User: The target is a bacteriophage protein from Rhodospirillales, possibly a single domain of it: MPAEYQIYRVPLDAAGADDIRIEANYFKLLWAGTLDANGRPAVKDLAAMIEVSIGTAVDDYIPMGINTLVSGKASRYKLRWNAQPGKWAFILISLIDPRTAAIQVDAPPTSQIVTQAMGSSLAASAATIGVAASQVVAASGTRQKLTVKNNSASAIVYLGADNAVTSASGFPLGPGEGFTFEGTQAAVWAIASAAATDVRILAEG

The starting minibinder is: SDDYEYPEELTREAKKIGKVNAKKAYELLKQFFPYMTKSEKNILKLLRILFPKESKEKLKKVAKGVIELINQ

How does it sit on the target?

Advisor: All structures and effects here come from comparing computed models, not from measurements. Binder residues D3 to E5 form a strand that pairs with the backbone of target S71 and L69. A binder loop, P34 to T37, lies against target A47, M49 and N82. From the binder's third helix, N42, K45 and L46 meet target E51 and the stretch from D60 to P63. This design is the first reference, meaning the best so far, on which each variant is built.

User: How does Y35->V change affinity for the target?

Advisor: It probably lowers it. The binder's loop tyrosine rests against target A47 and Q84 and hydrogen-bonds to target D45 and K87. Valine lacks both the ring and the hydroxyl, which may be why the variant has no reliable placement.

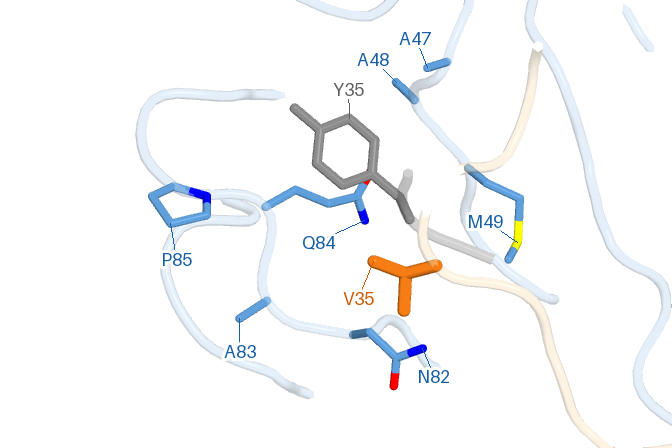
Y35->V near target A47, M49 and Q84, with the old side chain gray, the new one orange and target residues blue. In every panel, a dashed line is a polar contact in that particular model; only those that persist from model to model count as bonds in the text.

User: Is N42->E likely to gain or lose affinity?

Advisor: It is likely to gain. This helix position trades a hydrogen bond to target E51 for a salt bridge with target R80 and packing against target Y61, apparently outweighing the nearby like charge of E51. Binder F33 also gains contact with target M49 and P63, while binder F32 and K45 lose contacts. This becomes the reference.

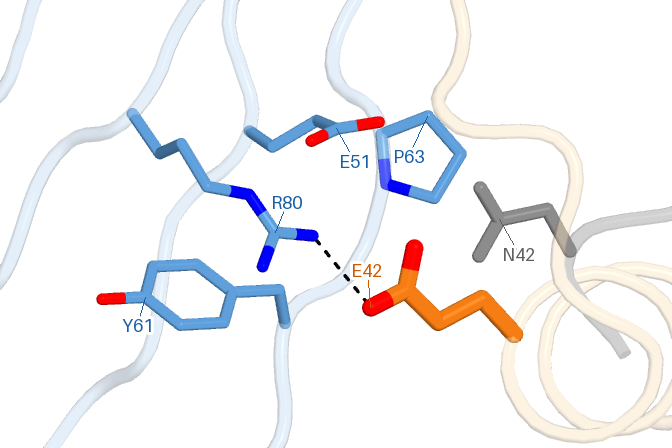
N42->E beside target E51, Y61, P63 and R80.

User: Claim: Y35->V improves on this new reference. Agree or disagree?

Advisor: Disagree; it is predicted to bind far worse. Here the tyrosine covers target A47, M49 and Q84. Valine is probably too short to span them, and no convincing complex emerges.

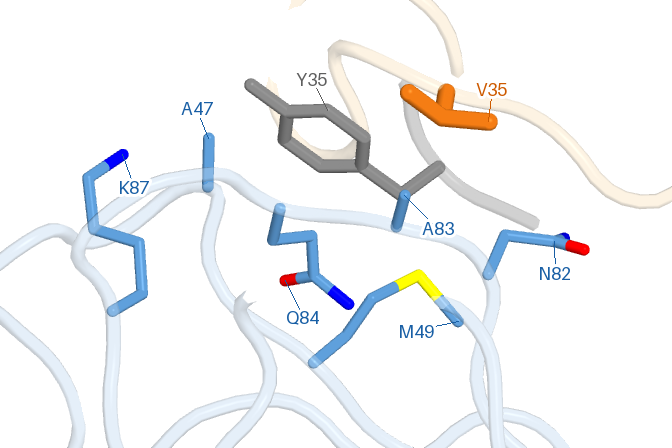
Y35->V laid onto the reference pose, near target A47, M49 and Q84.

User: True or false: E5->M + M36->L weakens binding.

Advisor: True, predicted binding is much weaker. In the reference, binder E5 forms a salt bridge with target R99, and binder M36 nestles against target M49 and P63. The variant removes that charge and branches the loop side chain, but its placement is uncertain and neither mutation can be blamed alone.

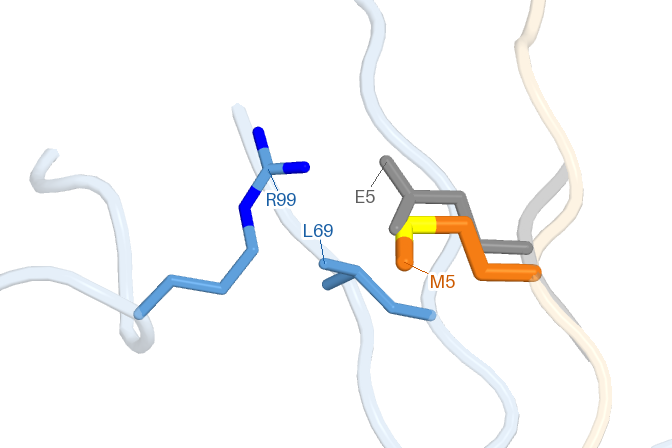
E5->M beside target L69 and R99.

User: What does M36->E do to affinity?

Advisor: It probably lowers it sharply, leaving no dependable pose. Methionine suits the nonpolar patch at target M49 and P63, where burying a carboxylate is likely to be costly.

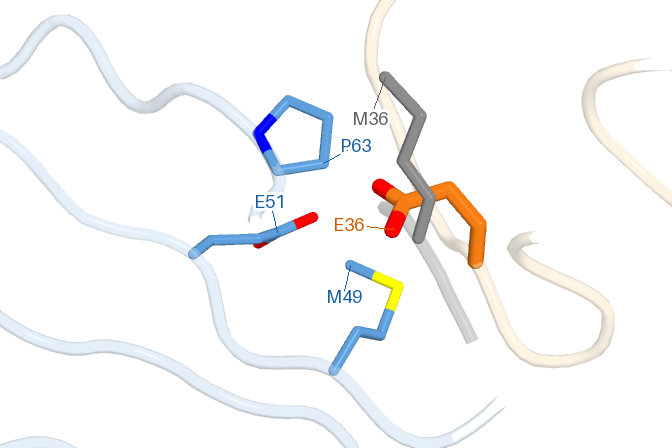
M36->E laid onto the reference pose, near target M49, E51 and P63.

User: Assess whether E5->W + M36->Y gains or loses affinity.

Advisor: It is likely to lose a great deal. Tryptophan cannot keep the salt bridge to target R99, and tyrosine may fit target M49 and P63 less readily than flexible methionine. Without a trustworthy pose, both explanations are tentative.

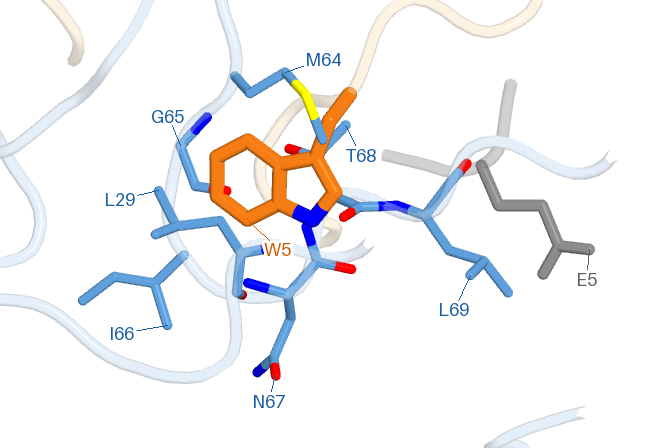
E5->W laid onto the reference pose, near target N67, T68 and L69.

User: Claim: Y35->V + K45->N binds better than the reference. Agree?

Advisor: Disagree; modelled binding is far worse, with no settled position. Besides losing the ring, the binder gives up a helix lysine that pairs with target D60 and leans on target I62. Y35->V alone is already very damaging, so the lysine's share is unclear.

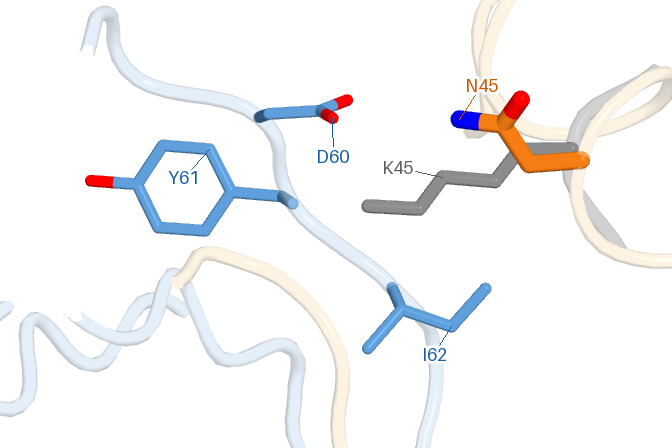
K45->N laid onto the reference pose, beside target D60, Y61 and I62.

User: True or false: T37->L makes a weaker binder.

Advisor: True, it is predicted to be far weaker. The loop threonine hydrogen-bonds to target E51 and N82. Leucine brings bulk and no hydroxyl to this polar spot, plausibly explaining why the binder cannot be placed reliably.

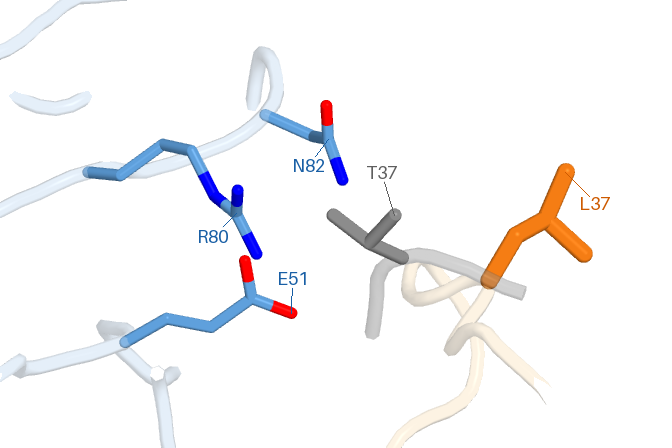
T37->L laid onto the reference pose, among target E51, R80 and N82.

User: How does D3->Y + L46->S change affinity?

Advisor: It probably raises it. Binder position 3 keeps its backbone pairing with target S71, and binder position 46 still touches target P63, so their own contacts don't explain the gain. Elsewhere, binder Y35 regains its hydrogen bond to target K87, binder E42 settles against target E51 and P63, and binder K45 loses a hydrogen bond to the backbone of target D60. Both mutations join N42->E in the reference.

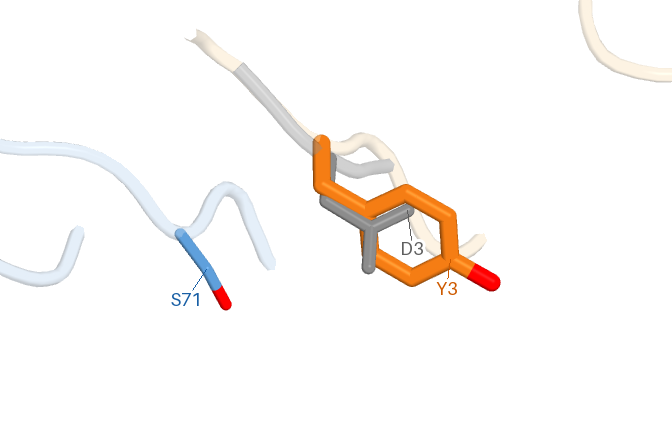
D3->Y beside target S71.

User: On this reference, is Y35->V likely to gain or lose affinity?

Advisor: It is likely to lose heavily, and its pose is again uncertain. Valine presumably replaces neither the ring's packing against target A47, M49 and Q84 nor the hydrogen bond to target K87.

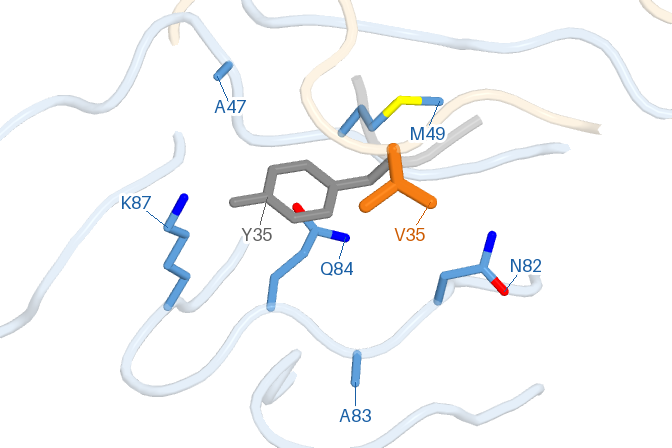
Y35->V laid onto the reference pose, near target A47, M49, Q84 and K87.

User: Claim: P7->H makes a better binder. Agree or disagree?

Advisor: Disagree; it is expected to bind far worse. The proline sits just past the binder's strand, against target T68. Its rigid ring may hold the chain in a shape that histidine does not, though the variant yields no firm pose to check.

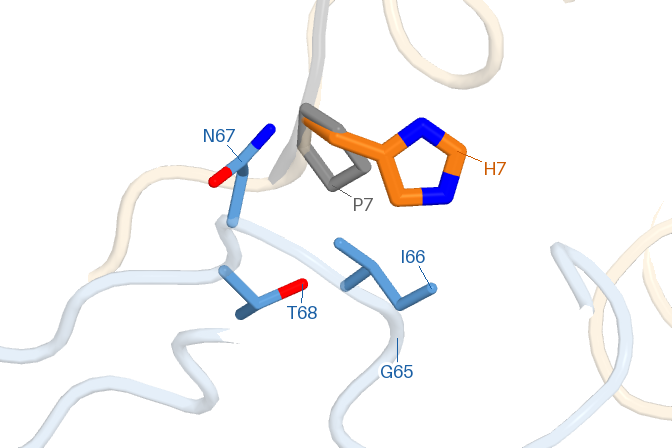
P7->H near target I66, N67 and T68.

User: True or false: M36->H weakens binding.

Advisor: True, predicted binding falls steeply and the placement becomes doubtful. A stiff, polar ring seems a poor substitute for methionine against target M49 and P63.

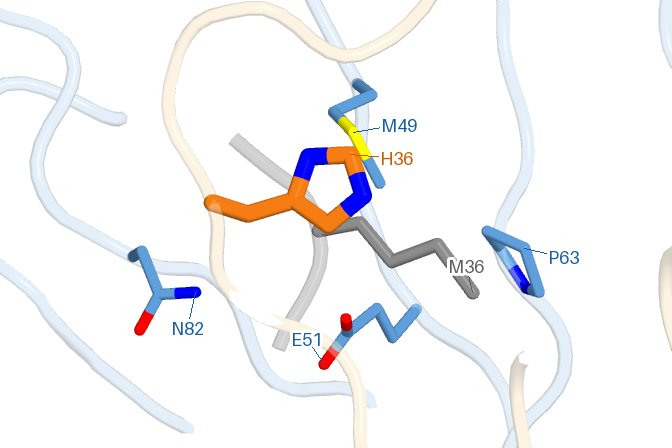
M36->H laid onto the reference pose, near target M49, E51 and P63.

User: How does E5->D affect affinity?

Advisor: It probably lowers it greatly. The strand keeps its backbone bond to target L69, but the side chain loses its packing there and its salt bridge to target R99. Binder Y35 also lets go of target K87. Aspartate has the same charge but apparently too little reach.

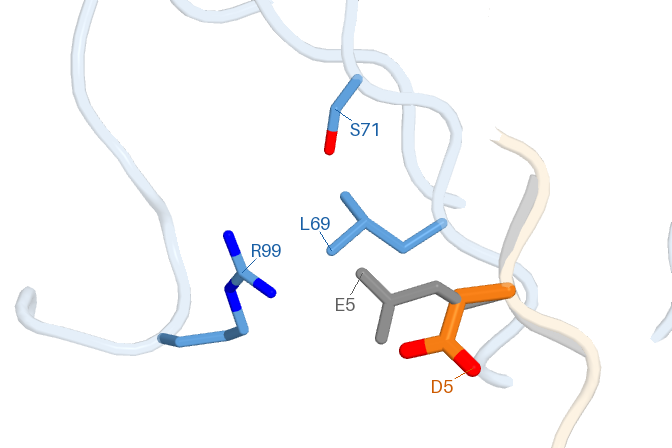
E5->D beside target L69, S71 and R99.

User: Would F33->V + Y35->Q gain or lose affinity?

Advisor: It would likely lose a lot, and no clear binding mode remains. Binder F33 lies on target M49, P63 and M64, and binder Y35 on target A47, M49 and Q84. Removing both rings probably strips much of the loop's packing, though their separate costs are unknown.

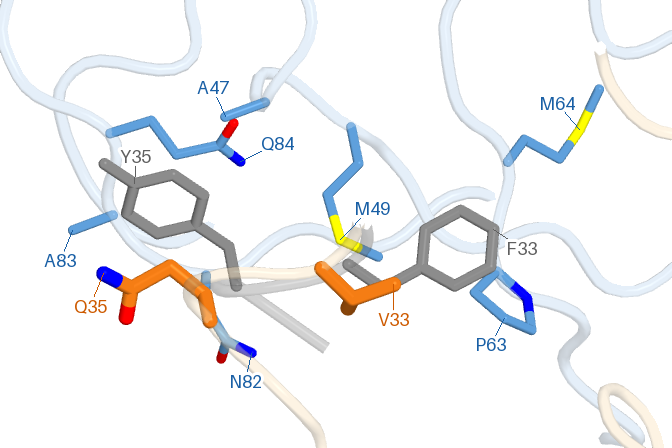
F33->V + Y35->Q laid onto the reference pose, near target A47, M49, P63 and Q84.

User: Claim: K41->T binds better than the reference. Agree?

Advisor: Disagree; predicted binding is about equal. This helix lysine only grazes target V58, D59 and D60, and threonine makes no lasting contact, so little seems to be at stake. The reference keeps K41.

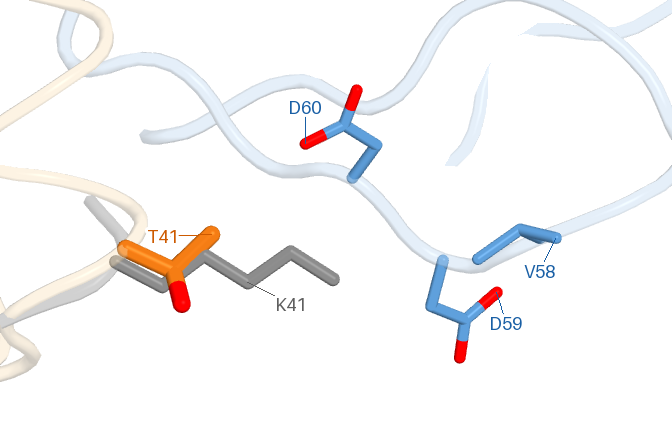
K41->T near target V58, D59 and D60.

User: True or false: T37->D + E42->K makes a weaker binder.

Advisor: True, it is computed to be much weaker. Binder D37 takes over the salt bridge to target R80 but sits near negative target E51. Binder K42 pairs with that glutamate but sits near the positive arginine. Binder S46 and I49 also lose their packing against target P63 and I62. Repulsion and lost packing may together outweigh the new salt bridges.

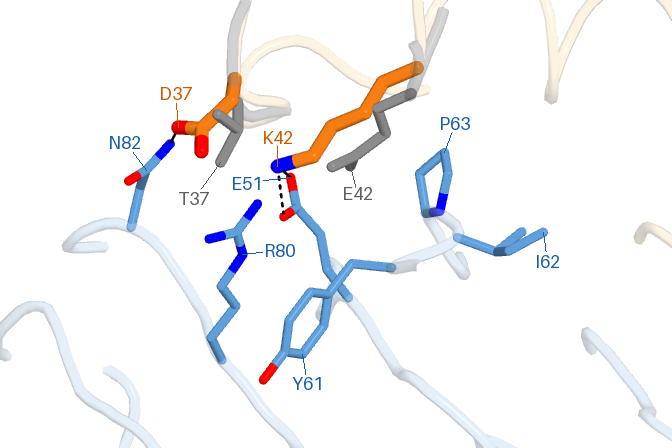
T37->D + E42->K among target E51, Y61, R80 and N82.

User: How does D2->F change affinity?

Advisor: It probably raises it. Just before the binder's strand, aspartate touches only target V70, whereas phenylalanine also reaches target I54, G55, G72 and A74. The ring appears to suit this largely nonpolar surface. Binder K41 adds a hydrogen bond to the backbone of target D59, and binder E42 now touches target I62. This becomes the reference.

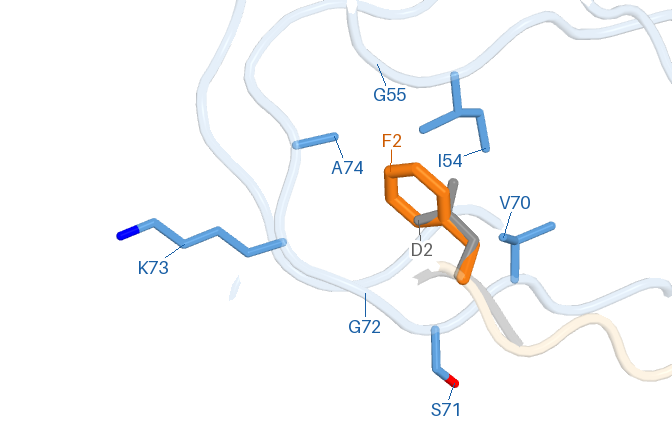
D2->F among target I54, G55, V70, G72 and A74.

User: Which design is best overall?

Advisor: The one carrying D2->F + D3->Y + N42->E + L46->S, which has a confidently modelled interface and is predicted to bind far better than the start. Its sequence is: SFYYEYPEELTREAKKIGKVNAKKAYELLKQFFPYMTKSEKEILKSLRILFPKESKEKLKKVAKGVIELINQ

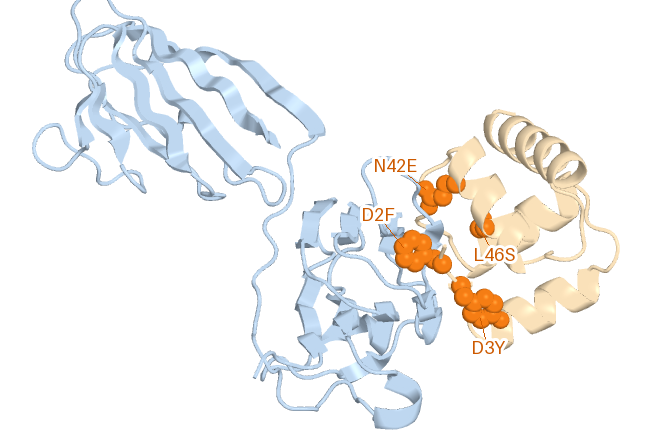
The whole final complex, with the target pale blue, the binder pale orange and side chains that differ from the start as orange spheres.

User: What does this target want from a binder?

Advisor: The predictions favor a strand paired with target L69 and S71. Around that pairing, the binder does best with an aromatic ring at position 2, a glutamate at 5 long enough to reach target R99, and proline at 7.

In the binder's loop, they favor tyrosine at 35 over target A47, M49 and Q84, flexible nonpolar methionine at 36, and hydrogen-bonding threonine at 37. Binder F33 adds packing, though it is never varied alone. In the helix, they favor glutamate at 42 facing target R80. Binder Y3 and S46 are supported only as a pair, and position 41 tolerates threonine.

They argue against shrinking binder Y35, shortening E5, putting charged or polar groups at 36, placing leucine at 37 or histidine at 7, or combining an acid at 37 with a base at 42.